# Mutating a minibinder against a Clostridium secretion protein

The target is a bacterial type II secretion system protein E domain-containing protein from Clostridium.

Target sequence: MVGEIRDSETANISIKAAITGHLVLSTLHTKDAASAAIRLSDMNVSDYLIADSLVAVIAQRLVRKICPYCKEEYVTNNEERKLLNLNDNMKIYKGKGCKFCNGSGYKGRRAIFEIMYLDDIHRELLRKKESSKKIKEYSMKNGMVDIKSKHKELVLKGITTIDEMMRNSYGYI

Starting binder: MKRVRITIPGEDTKSLILFTKGGQEWEVDVEYPDGDDEESEEELQEIINDILEYARKRREEEEQ

All structures and binding outcomes here are computed predictions, and none comes from an assay.

## The binder's second strand and neighboring helix

What does threonine in place of the binder's Ser15 do? The serine hydrogen-bonds to target Thr30 and pairs backbones with Leu28. The mutation is predicted to be tolerated, and the starting design remains the template, the best design so far. Threonine keeps both bonds and adds contacts with target Ala59 and the Thr30 backbone, without evident benefit.

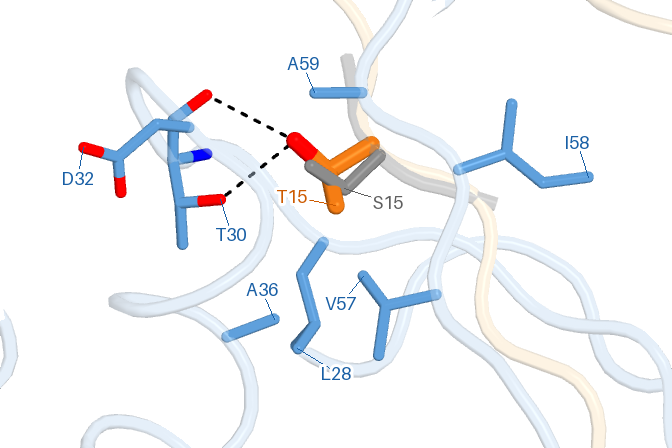
Threonine in place of Ser15 near target Leu28, Thr30 and Ala59, with the old side chain gray, the new one orange and target residues blue. In every panel, a dashed line is a polar contact in that particular model; some don't hold up in repeat predictions, and the text doesn't count them.

How does the binder fare with serine in place of Lys14, tryptophan in place of Phe19, alanine in place of Thr20 and phenylalanine in place of Ala55? Lys14 forms a salt bridge with target Glu4, Phe19 sits among Ile15, Ala18, Val24 and Leu40, Thr20 touches His22 and Leu23, and Ala55 meets Val55. This trial scores below the template. The salt bridge and Thr20's side-chain contacts vanish, and tryptophan may crowd its pocket, but no single cause is isolated.

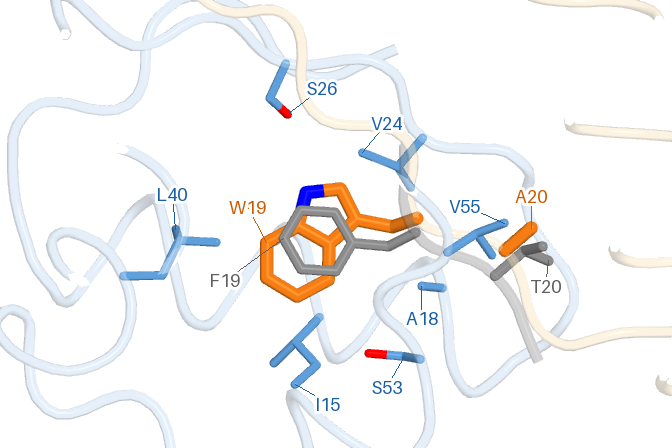
Tryptophan in place of Phe19 and alanine in place of Thr20, near target Ile15, Val24 and Leu40.

What about proline in place of Ile47, in the binder's helix? Isoleucine rests on target Ile58, Phe113 and Ile115. The mutation is predicted to be damaging. Proline reaches only Ile115 and, lacking a backbone NH, probably strains the helix too.

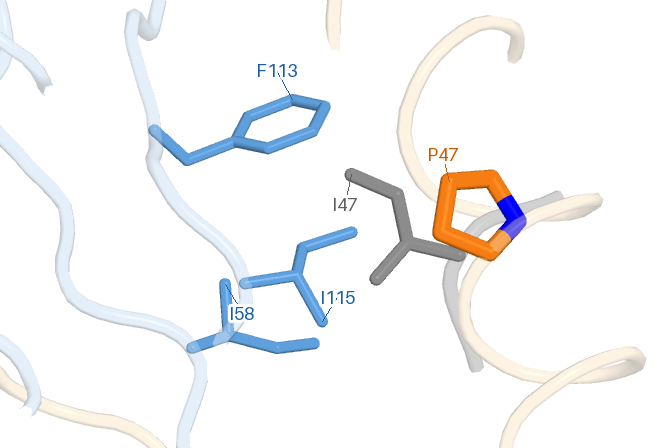
Proline in place of Ile47, beside target Ile58, Phe113 and Ile115.

What follows from arginine in place of Leu18, serine in place of Thr20, phenylalanine in place of Leu44 and glutamate in place of Asp50? Leu18 lies against target Leu23, Leu25 and Val55, Thr20 bonds to the His22 and Ser53 backbones, Leu44 touches Phe113, and Asp50 grazes Tyr117. The set is expected to hurt badly. Although Phe44 gains target Ile58 and Glu50 bonds to Tyr117, Arg18 loses Val55 and Ser20 loses both bonds. A charge among hydrophobic residues is one plausible cause.

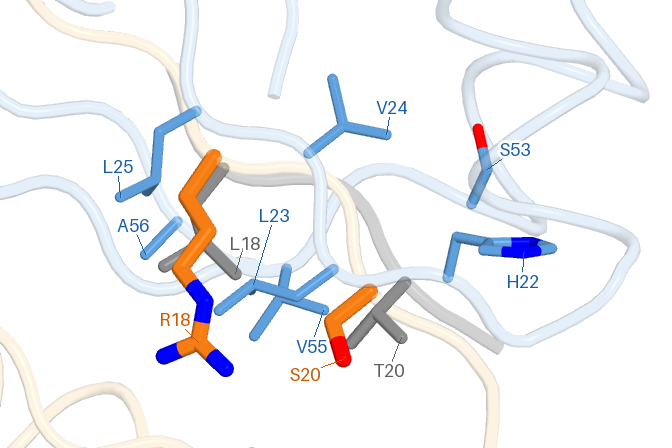
Arginine in place of Leu18 and serine in place of Thr20, near target Leu23, Leu25 and Val55.

What happens with methionine in place of Phe19? The ring contacts target Ile15, Ala18, Val24, Leu40, Ser53 and Leu54. The mutation is predicted to be advantageous, and this design becomes the template. Methionine gives up target Ala18 and Leu40 but gains Ser14, while binder Leu16 now meets target Ser26. A flexible chain may fit this pocket more comfortably than a rigid ring.

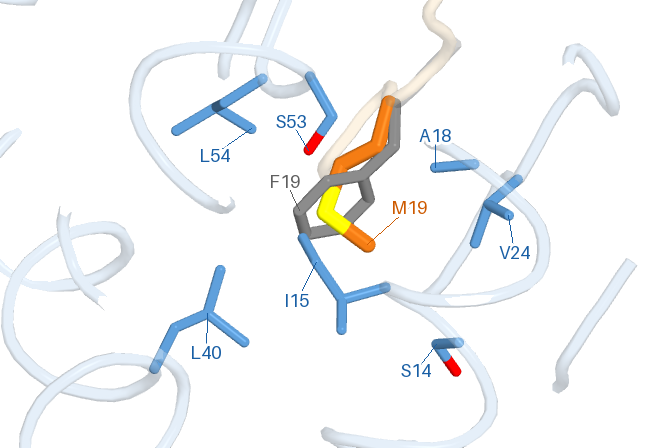
Methionine in place of Phe19, among target Ser14, Ile15, Val24 and Leu54.

## The loops flanking the strand and the surfaces nearby

Does alanine in place of Gly10 matter? This loop glycine only brushes target Gln60 and Leu62. The design scores level with the template, which is retained. Alanine also skims target Arg109, apparently too lightly to count.

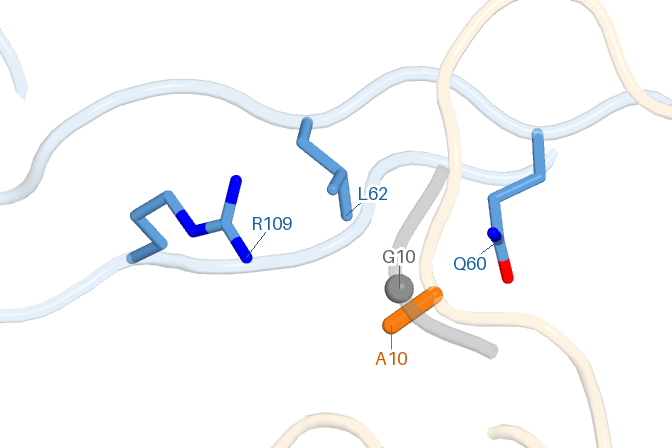
Alanine in place of Gly10, near target Gln60, Leu62 and Arg109.

What comes of leucine in place of Lys14, valine in place of Leu18, valine in place of Thr20 and histidine in place of Asp37? Lys14 meets target Glu4 and Thr27, Leu18 touches Leu25, Thr20 contacts His22 and Leu23, and Asp37 grazes Arg109. The combination scores above the template, and all four mutations carry forward. Leu14 lies against target Gln60, the valines keep their backbone bonds, and His37 stays peripheral. Binder Asp12 gains bonds to target Leu62 and Arg109. Nonpolar side chains may suit this stretch, though the credit cannot be divided.

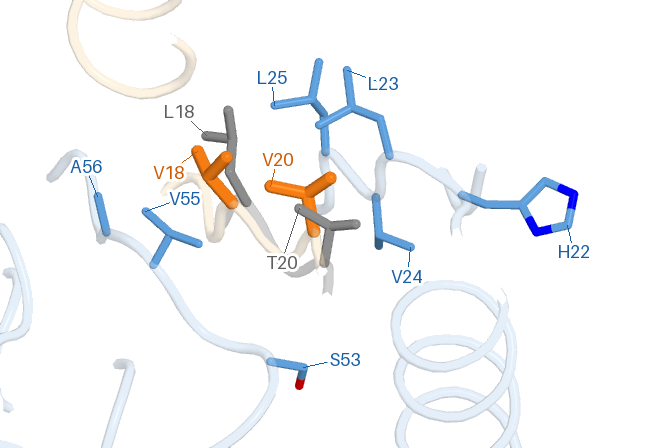
Valines in place of Leu18 and Thr20, near target Leu23, Leu25 and Val55.

How does methionine in place of Ile51 perform? This helix residue spans target Val55, Ala56, Ile58, Ile115 and Tyr117. The mutation is expected to hurt. Methionine loses Val55 and Ile115, suggesting that a branched side chain fills this hollow better.

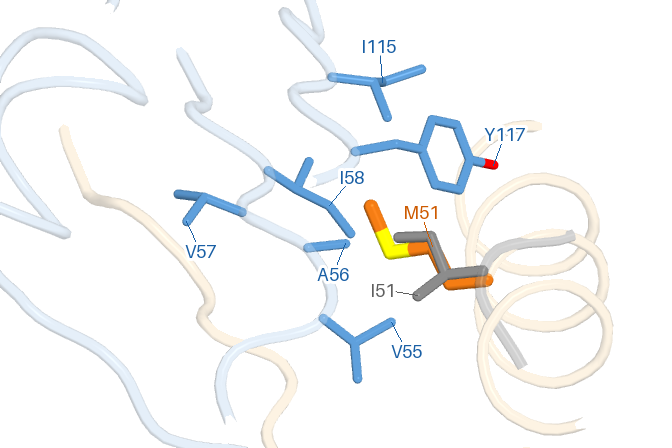
Methionine in place of Ile51, near target Val55, Ile58, Ile115 and Tyr117.

What is the effect of isoleucine in place of Thr13? Threonine leans on target Arg61 and hydrogen-bonds to it. The mutation is predicted to be tolerated but is not adopted. Isoleucine keeps the packing without the bond, which therefore seems dispensable.

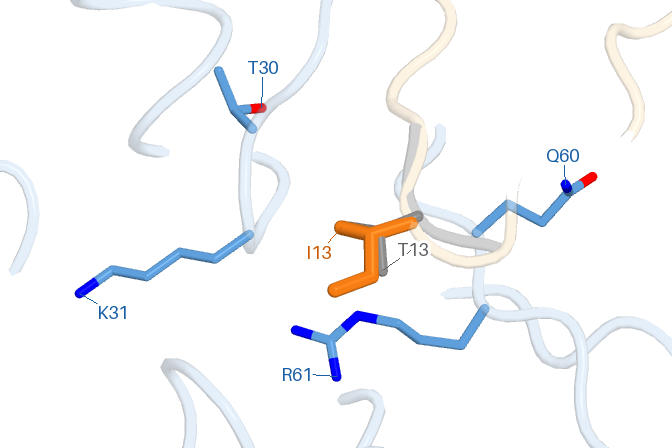
Isoleucine in place of Thr13, beside target Arg61.

And arginine in place of Lys21? Lysine touches target Ile19 and forms a salt bridge with Asp52. The prediction hardly moves, so the template keeps lysine. Arginine makes the same contacts, as suits another long, positive side chain.

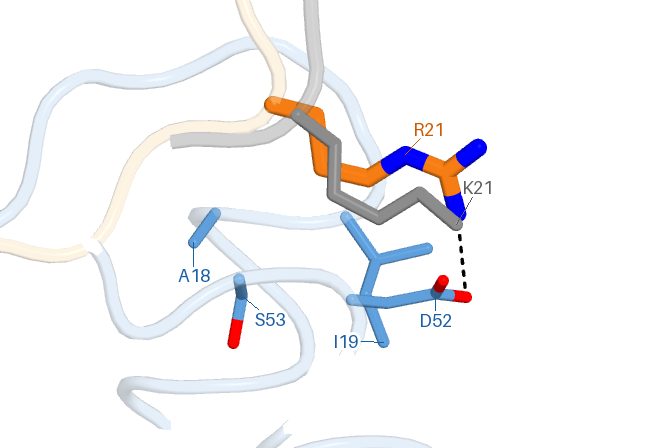
Arginine in place of Lys21, near target Ile19 and Asp52.

## The paired backbones and the hydrophobic face

What results from proline in place of Leu14, valine in place of Ser15, arginine in place of Lys21 and threonine in place of Gly22? Leu14 rests on target Gln60, Ser15 bonds to Thr30, Lys21 pairs with Asp52, and Gly22 skims Gly21. The trial scores below the template. Thr22 gains a bond to target Gly21, but Pro14 loses its packing and Val15 trades the Thr30 bonds for Ala36 and Ala59. Those losses are likelier causes than Arg21, which is tolerated alone.

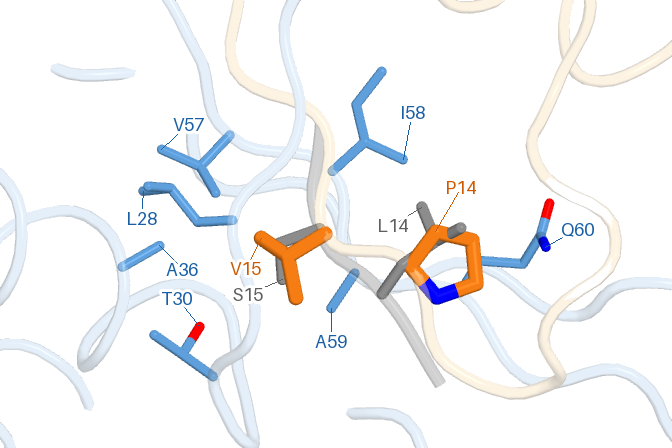
Proline in place of Leu14 and valine in place of Ser15, near target Thr30, Ala59 and Gln60.

How do tyrosine in place of Leu16, threonine in place of Gly22, glutamate in place of His37 and tyrosine in place of Leu44 fare together? Leu16 touches target Thr27 and Ile58, Leu44 touches Ile58 and Phe113, and Gly22 and His37 make only glancing contact. They are predicted to be very damaging, despite a new salt bridge from Glu37 to target Arg109. Tyr16 packs against target Leu25 instead of Ile58, while Tyr44 keeps the old partners. The rings may be too bulky, but the contacts leave the size of the drop unexplained.

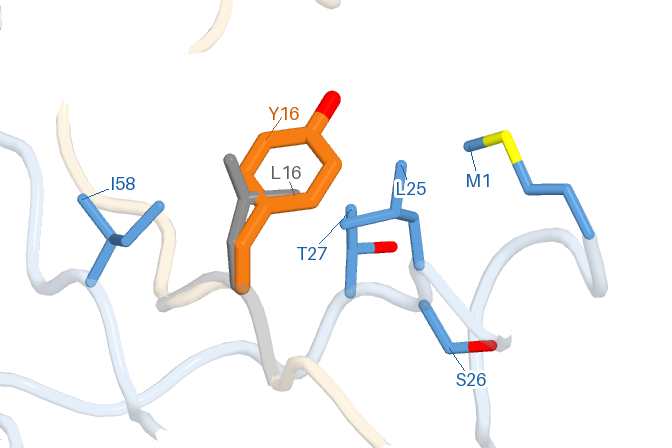
Tyrosine in place of Leu16, near target Leu25, Thr27 and Ile58.

What about isoleucine in place of Ser15, asparagine in place of Val18, lysine in place of Val20 and serine in place of Ile47? Ser15 bonds to target Leu28 and Thr30, Val18 to Val55 and Ala56, and Val20 to Ser53, while Ile47 covers Ile58, Phe113 and Ile115. The design scores far below the template. The binder shifts, with Ile15 now pairing with target Ser26 and Asn18 with Ser53, and Ser47 scarcely reaches the target. The strand seems to have slipped out of register.

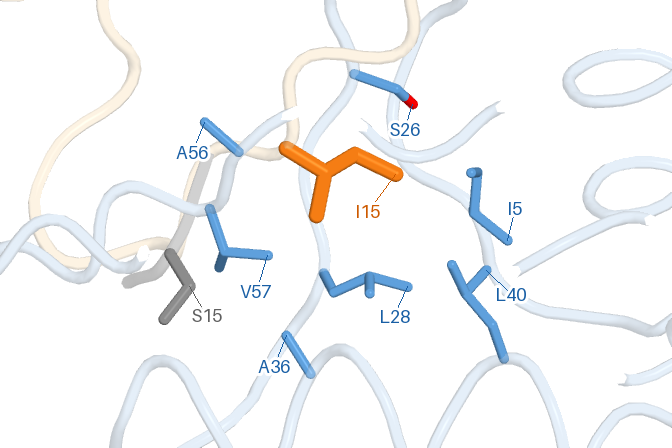
Isoleucine in place of Ser15 near target Ser26, Leu28 and Val57, with the old binder overlaid on the new pose.

What happens with valine in place of Ile6, glutamine in place of Glu11, aspartate in place of Leu16 and arginine in place of Lys21? Ile6 touches target Met1 and Leu25, Glu11 meets His29, Leu16 packs against and pairs backbones with Ile58, and Lys21 bridges to Asp52. The mutations are expected to hurt severely. Val6 loses Leu25, Gln11 loses His29, and Asp16 keeps neither packing nor pairing. A carboxylate in the middle of this hydrophobic contact is a likely contributor.

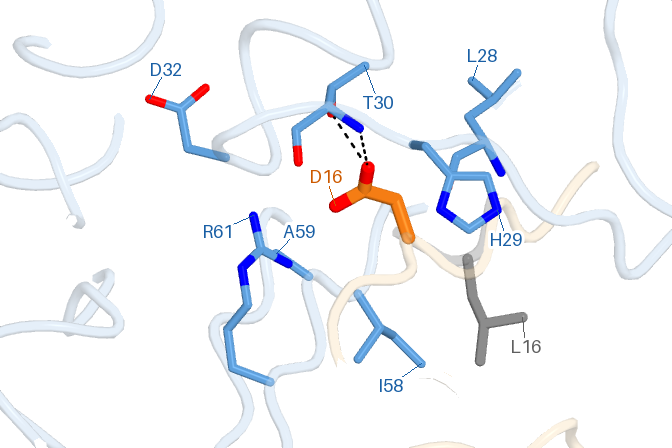
Aspartate in place of Leu16, near target Leu28, Ile58 and Ala59.

## The strand's entry and its surroundings

What do aspartate in place of Glu11, isoleucine in place of Asp12, alanine in place of Leu14 and threonine in place of Leu44 do? Glu11 touches target His29, Asp12 bonds to Leu62 and Arg109, Leu14 lies on Gln60, and Leu44 meets Ile58 and Phe113. This trial falls far below the template. Positions 11 and 12 nearly lose contact, Ala14 keeps only its backbone bond, and Thr44 misses Ile58. Several losses may be adding up.

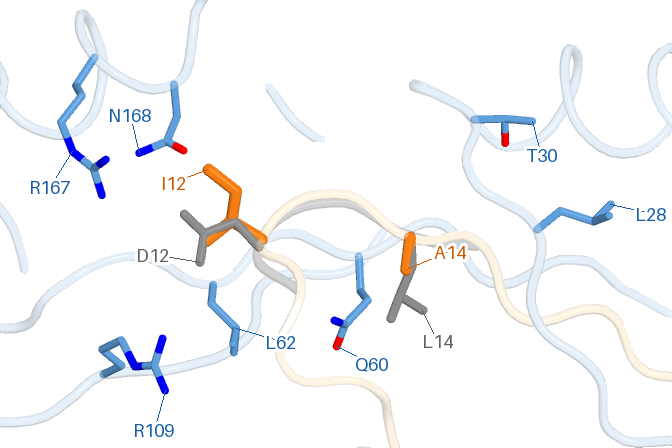
Isoleucine in place of Asp12 and alanine in place of Leu14, near target Gln60, Leu62 and Arg109.

How does the binder respond to glutamine in place of Ile8, glutamine in place of Thr13, tryptophan in place of Ser15 and glutamate in place of His37? Ile8 grazes target Gln60, Thr13 bonds to Arg61, Ser15 bonds to Thr30, and His37 skims Arg109. The set is predicted to be highly damaging. Gln8 and Glu37 gain polar contacts, but Gln13 leaves Arg61, and Trp15 presses against target Thr30, Lys31, Ala59 and Arg61. Tryptophan may be too large for a site that accepts serine and threonine.

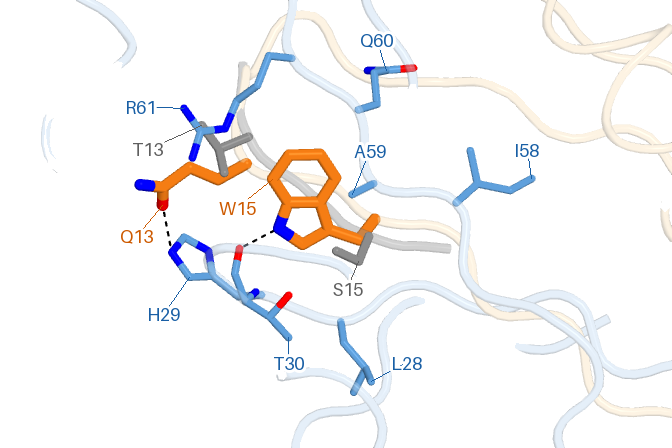
Glutamine in place of Thr13 and tryptophan in place of Ser15, near target Thr30, Ala59 and Arg61.

Does proline in place of Asp12 change anything? Aspartate pairs backbones with target Leu62 and forms a salt bridge with Arg109. The mutation is predicted to be tolerated, and the template stands. Proline keeps only the backbone bond, so the salt bridge appears optional, perhaps offset by new Arg109 contacts from binder Gly10 and His37.

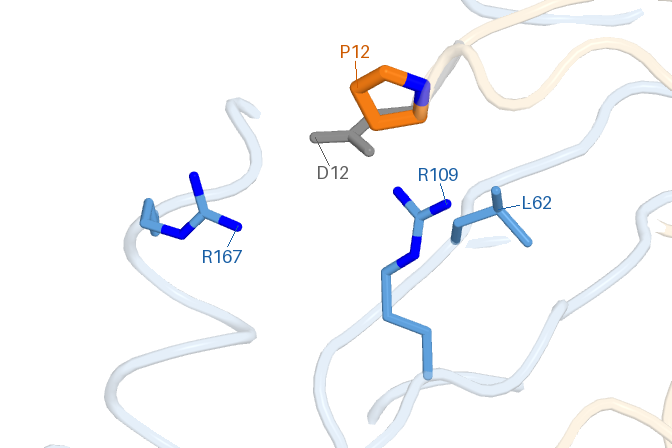
Proline in place of Asp12, near target Leu62 and Arg109.

What comes of aspartate in place of Val4, asparagine in place of Ile8, tryptophan in place of Leu14 and aspartate in place of Ile51? Val4 and Ile8 hardly reach the target, Leu14 rests on its Gln60, and Ile51 fills the hollow between Val55 and Tyr117. The design scores far below the template. Asn8 bonds to target Gln60 and Trp14 keeps the old contacts, but Asp4 lies against Leu23 and Leu25, and Asp51 loses most of its packing while reaching Lys150. Charges on these hydrophobic surfaces probably cost more than the salt bridge returns.

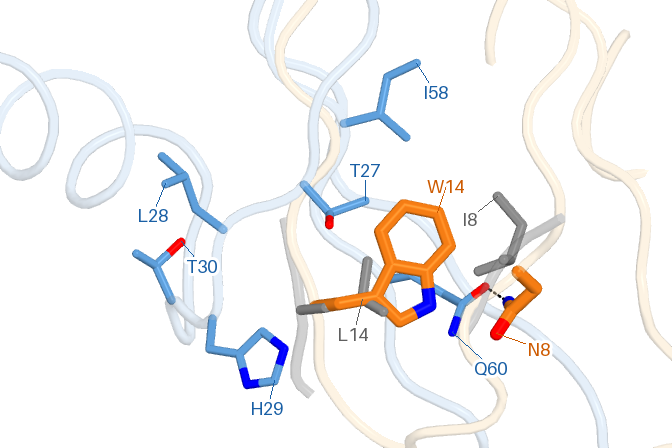
Asparagine in place of Ile8 and tryptophan in place of Leu14, near target Thr27, His29 and Gln60.

## What the target favors

The best design carries Leu14, Val18, Met19, Val20 and His37, and scores above the starting binder.

Final binder: MKRVRITIPGEDTLSLIVMVKGGQEWEVDVEYPDGDHEESEEELQEIINDILEYARKRREEEEQ

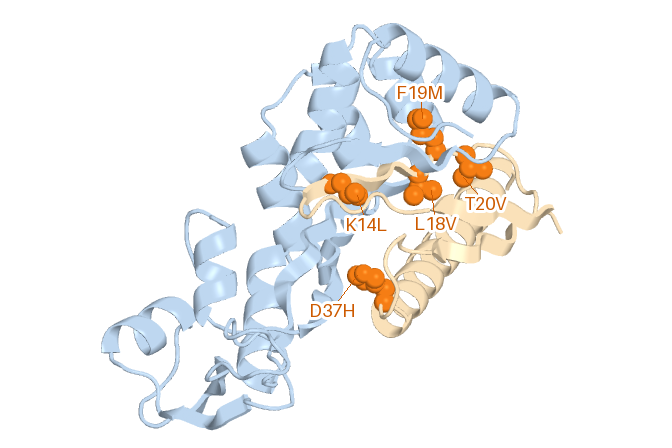
The final complex, with the target pale blue, the binder pale orange and side chains that differ from the start as orange spheres.

The predictions favor a binder strand that pairs backbones with target Val24 to Leu28 on one side and Val55 to Gln60 on the other. Along it, they favor a small hydroxyl side chain at binder position 15, methionine over phenylalanine at 19, and aliphatic residues at 14, 16, 18 and 20, although that last preference rests on combined mutations. On the binder's helix, isoleucines at 47 and 51 suit the hydrophobic face formed by target Ile58, Phe113, Ile115 and Tyr117.

Binder positions 10, 12 and 13 allow some variation, and either lysine or arginine at 21 serves target Asp52. The predictions argue against proline at 47 and methionine at 51 and, less certainly, against bulky rings at 15 and 16 or charges at 16, 18 and 51. New salt bridges do not rescue the designs that disturb this core.